# Substitutions in a minibinder against a pathogenicity island protein

The starting design was a 78-residue minibinder that laid its first strand along a strand of the target, a pathogenicity island protein, and rested two helices against a neighbouring target helix.

Target sequence: MNKEEIKKIVVDYINKNESASYAELQWLFEKKGYDYKGKLLSCSDVCEHVVFWSGWNAEAFDLMTELLHEGVAYREPAHPLRYLMDGAALTLPKVQRAVQYKTDHWAPVVFVKGLDPELMTSQVKIKAEGTE

Starting binder sequence: QKKDPVLKIRFIPDISKSDQLEILEALGFDAILEVIRELRESGEEGKERVVPFEDDDGDEKDLRFVLADEDVIEIEYN

Predicted complex (target, then binder):
Amino acid sequence: MNKEEIKKIVVDYINKNESASYAELQWLFEKKGYDYKGKLLSCSDVCEHVVFWSGWNAEAFDLMTELLHEGVAYREPAHPLRYLMDGAALTLPKVQRAVQYKTDHWAPVVFVKGLDPELMTSQVKIKAEGTE
Amino acid sequence: QKKDPVLKIRFIPDISKSDQLEILEALGFDAILEVIRELRESGEEGKERVVPFEDDDGDEKDLRFVLADEDVIEIEYN
């Protein structure tokens, strides 16, 4: 299965289910026979030790980045119990505070269908204030 | 080499999602993650942790967490 085929399947899945965890997408890749396995981590832009997920290759992680850039989905914090229900989790300490961690910590997130309302709201608010 | 931190988790026997959620909520996420981490770090396949809990009816139950494989934890509900 190639990237374009699995990308369409992922988009259809998110649109149908409203959201998807990394654990759900990993099971979807396995079910469809997409070669996702690797040794990379997906991390926050603001802290390299804030880890969203692990164990995928570059193509699989880039697929999700493309969906974010295309406005198909955005990341949202998720309750860790969702991951346990979805059948996979990271065995890293969980992020507790907005700090610069020195060791890897897990920040559970989900991909939510659509555009990030907070980003749109923040952009409008900044422009409306006008001075900055 | 470092182990991939991803860990697979499944119930044995396969029970409803509603029942799974009820059990997981009763134990609490932090307690579950601590058990899971301890088992994974041990690396001893077949190692288990038994965690008592009280169900909605007030009955005392045991949950058995087993390291079934290098990256798989099974949760045995009696």
């Amino acid at each position: 299965m190639n990237k374009e085929e699995i990308k369409k399947i992922v988009v259809d899945y998110i649109n149908k289910n409203e959201s998807a965890s990394y654990a759900e997408l990993q099971w979807l890749f396995e079910k469809k026979g997409y070669d996702y396995k690797g040794k990379l981590l997906s991390c926050s832009d603001v802290c390299e030790h804030v880890v969203f997920w692990s164990g995928w290759n570059a193509e699989a992680f880039d697929l999700m980045t493309e969906l974010l850039h295309e406005g198909v989905a955005y990341r949202e914090p998720a309750h860790p119990l969702r991951y346990l229900m979805d059948g996979a989790a990271l065995t890293l300490p969980k992020v507790q505070r907005a700090v610069q961690y020195k060791t890897d910590h897990w920040a559970p997130v989900v991909f939510v269908k659509g555009l990030d309302p907070e980003l749109m709201t923040s952009q409008v608010k900044i422009k409306a204030e006008g001075t900055e | 080499q470092k182990k991939d931190p991803v860990l697979k988790i499944r119930f044995i026997p396969d029970i409803s999602k509603s029942d799974q959620l009820e059990i997981l909520e009763a134990l609490g996420f932090d307690a579950i993650l601590e058990v899971i981490r301890e088992l994974r770090e041990s690396g001893e396949e077949g190692k288990e942790r038994v965690v008592p809990f009280e169900d909605d009816d007030g009955d005392e139950k045991d949950l058995r967490f087993v390291l079934a494989d290098e990256d798989v934890i099974e949760i045995e509900y009696n």

The binder's Pro5, Leu7 and Ile9 formed backbone hydrogen bonds with target Thr91, Ala89 and Gly87, respectively. From the binder's first helix, Lys17, Gln20, Leu21 and Leu24 gathered around target Met85, while Phe29 and Ile32 of its second helix covered target Leu84.

All structures were predicted, and every outcome came from comparing modelled interfaces rather than from measurement. Each mutant was built on the current lead, initially the starting design.

## The paired strand and its helical neighbours

Lys17Arg left predicted binding about the same. On the first helix, lysine had lain against target Met85 and hydrogen-bonded to its backbone. Arginine kept the packing and traded that bond for a salt bridge to target Asp86, but it also approached the positive target Arg82, so the effects may have cancelled.

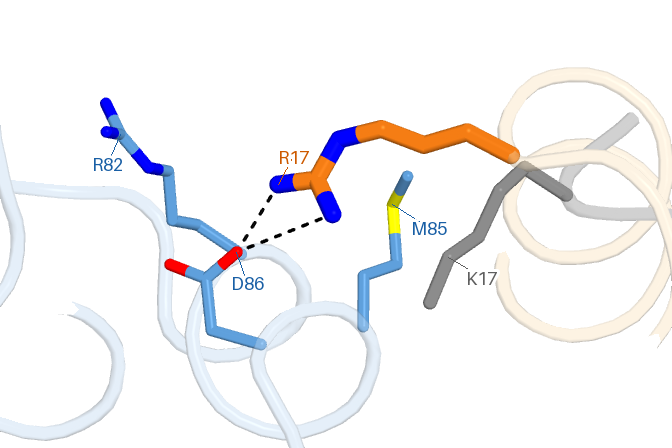
Lys17Arg beside target Arg82, Met85 and Asp86, with the old side chain gray, the new one orange and target residues blue. Here and below, any dashes link polar atoms that lie close in one sampled model; the discussion ignores those that don't recur across predictions.

The Lys8Gln mutant was predicted to bind more weakly. Lysine had reached from the strand to pack against target Trp27 and form a salt bridge with target Glu30. The shorter, neutral glutamine only grazed target Gly87 and Ala88, a loss that apparently outweighed a new hydrogen bond from binder Arg40 to target Thr91.

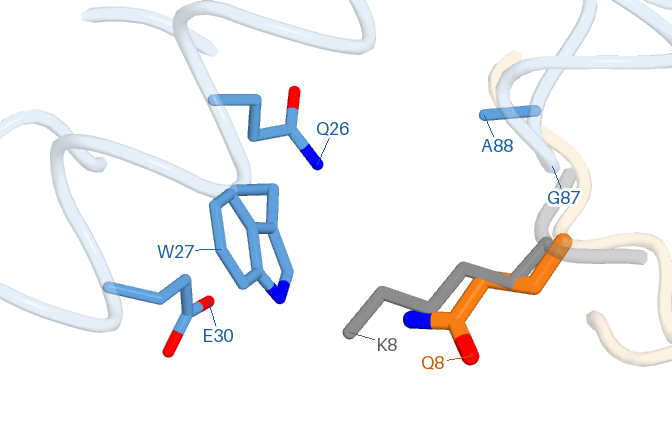
Lys8Gln with target Trp27, Glu30, Gly87 and Ala88.

Val6Thr made no appreciable difference to predicted binding. On the strand, valine had nestled among target Trp53, Ser54 and Leu90. Threonine, similar in shape but polar, stayed against the tryptophan and hydrogen-bonded to the serine's backbone, perhaps making up for the packing it lost.

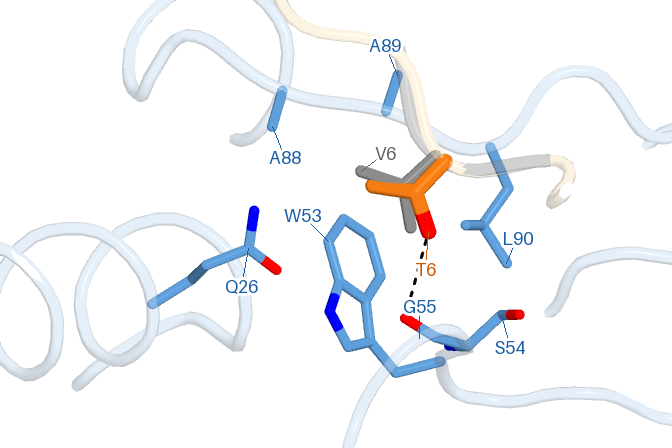
Val6Thr among target Trp53, Ser54 and Leu90.

Ile9Leu+Glu25Asp gave a poorer predicted binder. Leucine preserved the strand's backbone bond to target Gly87 and added packing against target Leu84, Gly87 and Ala88. On the first helix, either acid at position 25 merely brushed target Leu81. These contacts did not explain the decline, and neither substitution was tried alone.

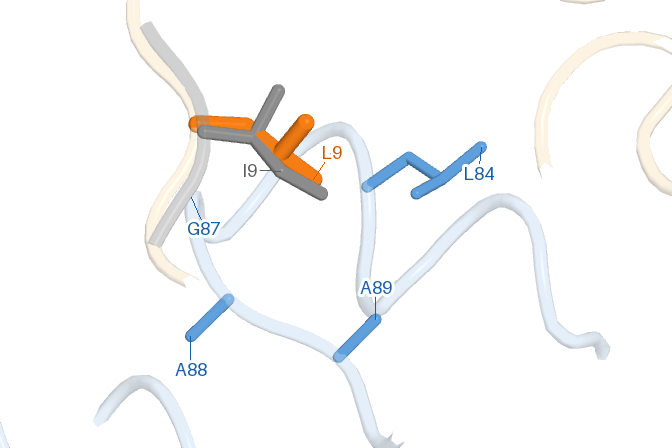
Ile9Leu near target Leu84, Gly87 and Ala88.

With Val6Leu, the design was predicted to bind about as well as before. The larger side chain still met target Trp53 and Leu90, though no longer Ser54, and binder Arg40 gained a hydrogen bond to target Thr91. The site seemed to accept extra bulk without rewarding it.

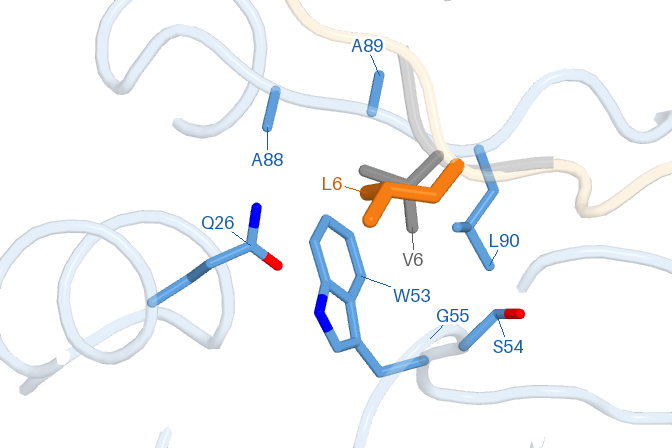
Val6Leu alongside target Trp53, Ser54 and Leu90.

Gln20Glu+Ile32Val was also neutral for predicted binding. Glutamate on the first helix gave up most of glutamine's contact with target Met85, while valine on the second still reached target Leu84 despite being a carbon smaller.

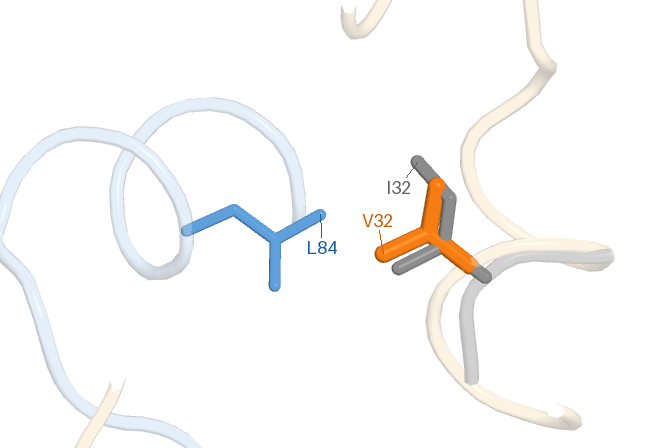
Ile32Val next to target Leu84.

Predicted binding held steady with Asp4Ser+Val6Leu. In the loop before the strand, position 4 switched its hydrogen bond from target Ser54 to target Glu129, and the leucine again lay against target Trp53 and Leu90. The aspartate's bond therefore looked replaceable.

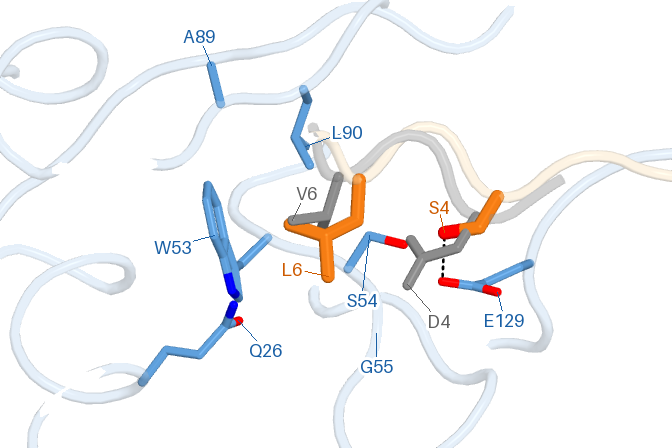
Asp4Ser+Val6Leu with target Trp53, Ser54, Leu90 and Glu129.

## Around target Thr91 and Met85

Val6Ala+Ile32Leu+Arg40Tyr was predicted to bind much like the current lead. Alanine kept contact with target Ser54 but lost target Trp53 and Leu90, and the leucine remained on target Leu84. On the second helix, tyrosine packed against target Thr91, which Arg40 had scarcely reached. Binder Ile9 and Arg37 also gained packing, so additions elsewhere may have offset the smaller side chain at position 6.

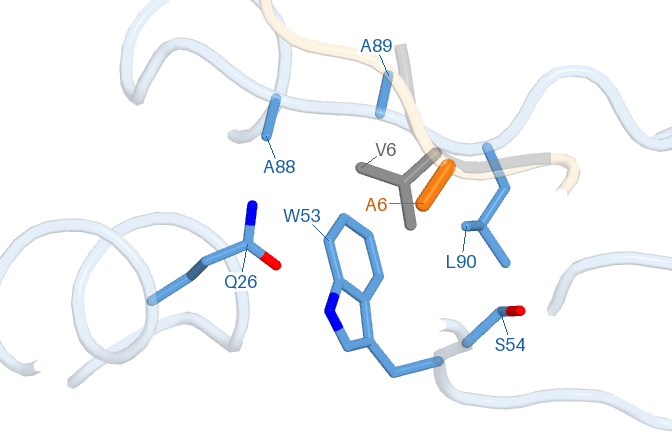
Val6Ala facing target Trp53, Ser54 and Leu90.

Leu33Lys was predicted to bind worse. The leucine, on the second helix, had made only glancing contact with target Leu90. The mutant could not be placed reliably, so its contacts were unknown, although a charge may be poorly tolerated beside this largely nonpolar stretch.

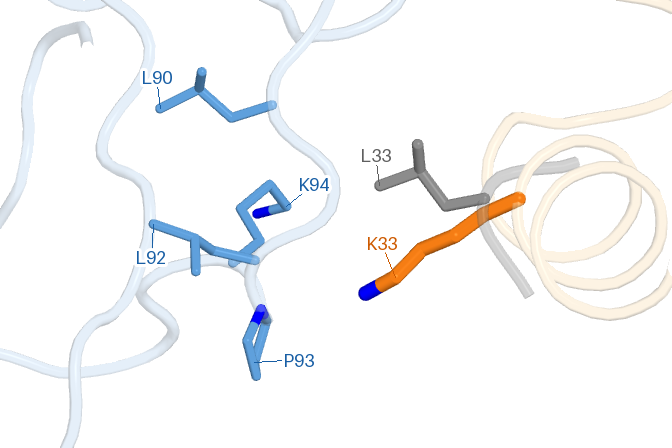
Leu33Lys with target Leu90, Leu92, Pro93 and Lys94.

Leu24Ala+Arg40Lys was a poorer predicted binder. Binder Leu24 had covered target Leu84 and Met85, whereas Arg40 lay at the fringe of target Thr91. The mutant's binding geometry was uncertain. Loss of hydrophobic bulk at position 24 was a plausible cause, but could not be separated from the change at position 40.

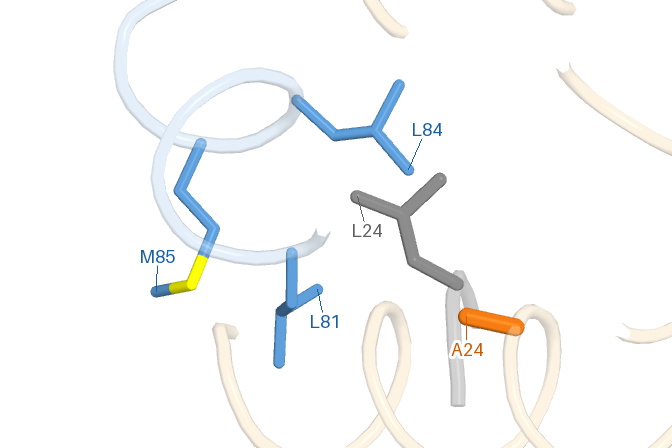
Leu24Ala opposite target Leu81, Leu84 and Met85.

On its own, Arg40Gln was predicted to bind more weakly. Again, no dependable arrangement of the complex emerged, and the arginine's faint contact with target Thr91 offered little explanation.

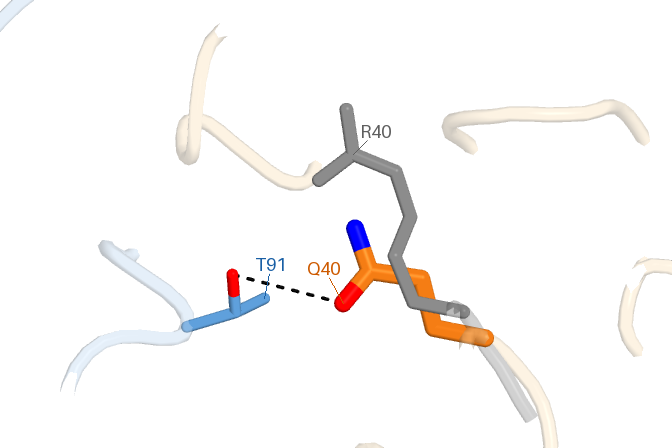
Arg40Gln near target Thr91.

Leu7Val+Leu33Tyr was predicted to bind more tightly and became the current lead. Valine, whose branched shape suits strands, retained the backbone bond to target Ala89 and the contact with target Thr91, and now packed against Ala89 as well. Where Leu33 had hardly reached the target, tyrosine leaned on target Thr91 and hydrogen-bonded to the backbone of that residue and of target Leu92. A ring tipped with a hydroxyl may suit this exposed backbone better than leucine or lysine, but the gain belonged to the pair.

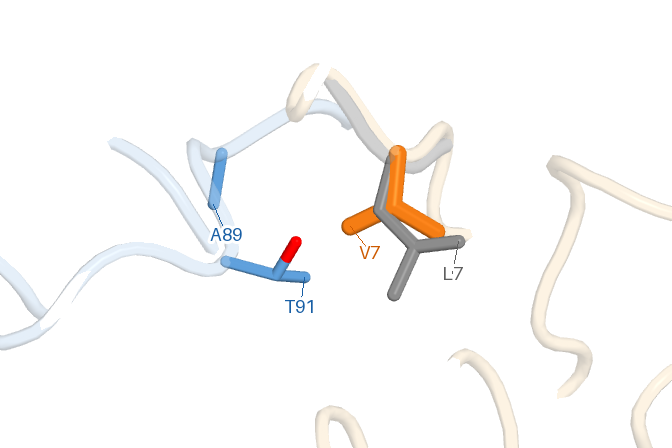
Leu7Val beside target Ala89 and Thr91.

Adding Lys17Leu+Arg37Gln+Arg40Gln produced a poorer predicted binder. Leucine still touched target Met85, but its side chain could not replace lysine's hydrogen bond to the backbone there. Binder Gln37 packed against target Thr91 and bonded to its backbone, more than the arginine had done, while Gln40 kept the packing Arg40 made there in the current lead. Binder Lys8 also slipped off target Trp27. The lost contacts or the removal of positive charge could have been responsible.

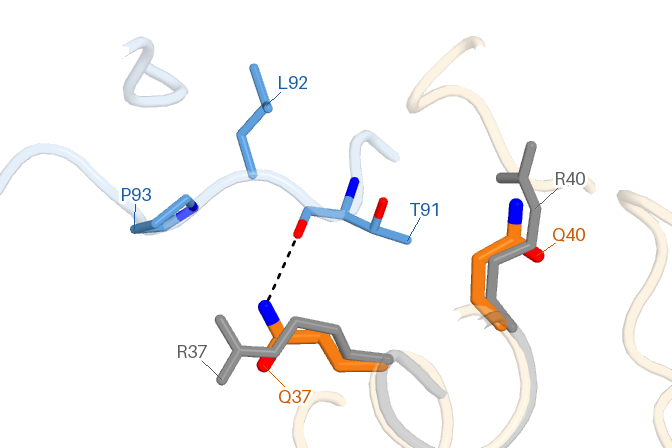
Arg37Gln+Arg40Gln with target Thr91, Leu92 and Pro93.

The Pro5Glu+Gln20Asn mutant was predicted to bind far more weakly. Glutamate kept the loop's backbone bonds to target Thr91 and added a side-chain bond, but lost proline's packing against target Ser54. Asparagine sat more fully on target Met85 than glutamine had. The binder shifted, gaining contact with target Leu81 and Pro93 while losing the hydrogen bonds made by its own Asp4 and Lys17. Proline's rigid ring may have held the loop in position, though that substitution was not isolated.

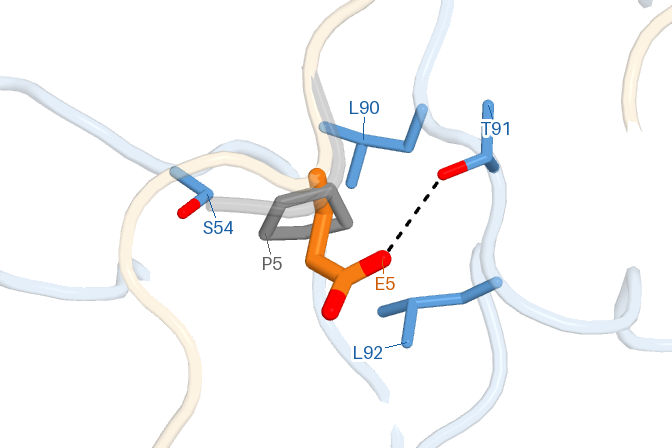
Pro5Glu among target Ser54, Leu90, Thr91 and Leu92.

## The nonpolar surfaces at target Leu84 and Trp53

Phe29Trp was predicted to bind far more tightly and was carried forward. On the second helix, phenylalanine had contacted target Pro80, Leu81, Leu84 and Lys94. Tryptophan let go of target Leu81, kept the others and reached target Trp106. Its larger ring system probably filled this mostly nonpolar site more completely, even though binder Ile9 lost packing against target Gly87 and binder Tyr33 lost its bond to target Leu92.

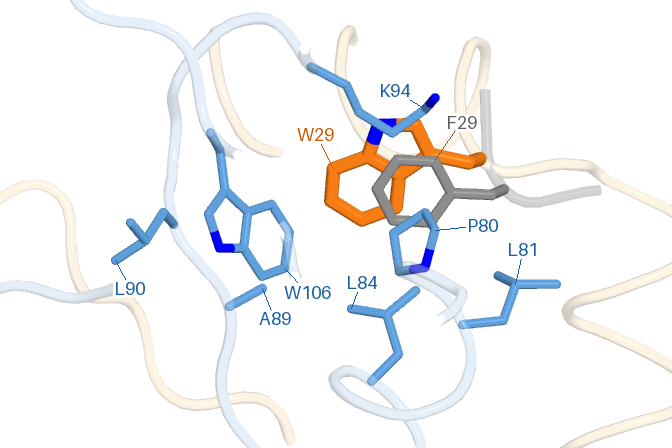
Phe29Trp with target Pro80, Leu81, Leu84, Lys94 and Trp106.

Leu24Tyr+Asp30Glu+Arg37Gln yielded a better predicted binder, which took over as the current lead. Tyrosine covered target Leu84 and Met85 as leucine had. Binder positions 30 and 37, previously without stable contacts, just skimmed target Gln96 and Thr91, respectively, and binder Trp29 gained packing against target Ala89. A broader aromatic surface or a better-seated tryptophan might have helped, but no single substitution could be credited.

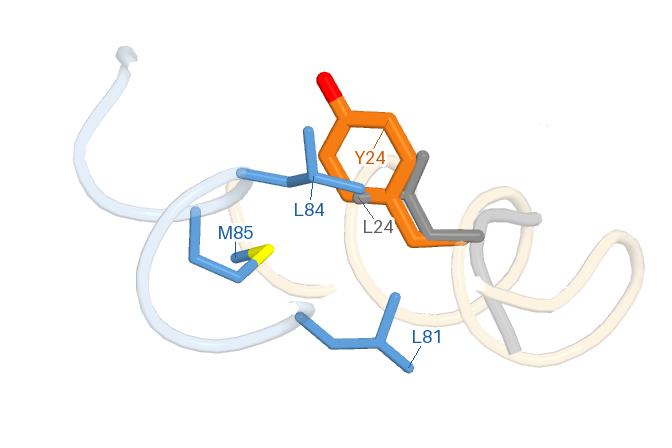
Leu24Tyr opposite target Leu81, Leu84 and Met85.

In this background, Val6Leu left predicted binding essentially unchanged and was not kept. Leucine once more held target Trp53 and Leu90 while giving up target Ser54, and binder Pro5 picked up contact with target Leu90.

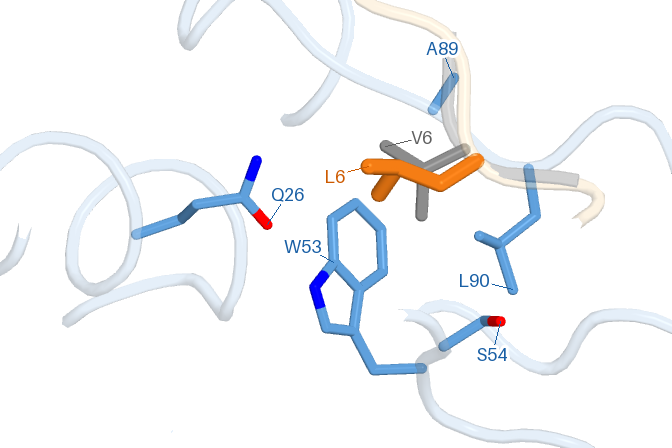
Val6Leu near target Trp53, Ser54 and Leu90.

The reversion Trp29Phe was predicted to bind worse, so tryptophan stayed. Phenylalanine kept target Pro80 and Lys94 and added target His79, but lost target Leu84, Ala89 and Trp106. Binder Tyr33 exchanged its packing against target Thr91 for a bond to the backbone of target Leu90. New contacts elsewhere, including a salt bridge from binder Glu30 to target Lys94, did not compensate, supporting the inference that this site preferred the larger ring.

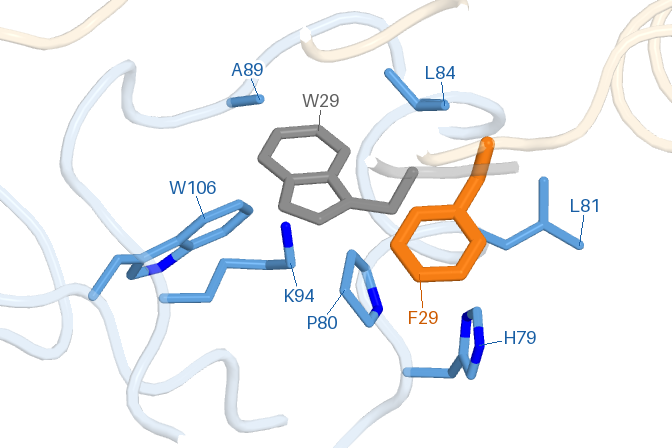
Trp29Phe with target His79, Pro80, Leu84, Ala89, Lys94 and Trp106.

## The whole interface

The best design carried Leu7Val+Leu24Tyr+Phe29Trp+Asp30Glu+Leu33Tyr+Arg37Gln. It was predicted to bind far better than the starting design, and its interface was modelled with confidence.

Final binder sequence: QKKDPVVKIRFIPDISKSDQLEIYEALGWEAIYEVIQELRESGEEGKERVVPFEDDDGDEKDLRFVLADEDVIEIEYN

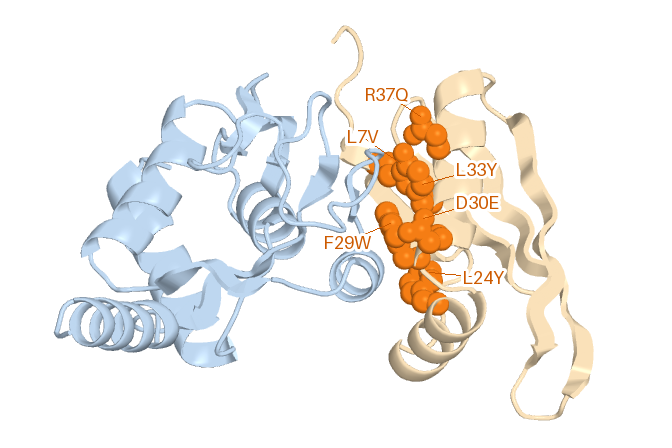
The final complex, with the target pale blue, the binder pale orange and side chains that differ from the start as orange spheres.

The predictions favored a binder whose backbone paired with the target from Gly87 to Thr91 and whose helices covered target Leu84 and Met85. The clearest preferences were tryptophan at binder position 29, reaching target Trp106, and lysine at position 8, meeting target Trp27 and Glu30. Valine at 7 with tyrosine at 33 was favored as a pair, and tyrosine at 24 in company with glutamate at 30 and glutamine at 37. Position 6 accepted valine, threonine or leucine, and position 32 tolerated other aliphatic residues in the combinations tried.

The predictions disfavored glutamine at 8 or 40, lysine at 33 and the smaller ring at 29. On evidence from combined substitutions only, they also argued for keeping the binder's Pro5, Ile9, Lys17 and Glu25, and against shrinking position 24 to alanine.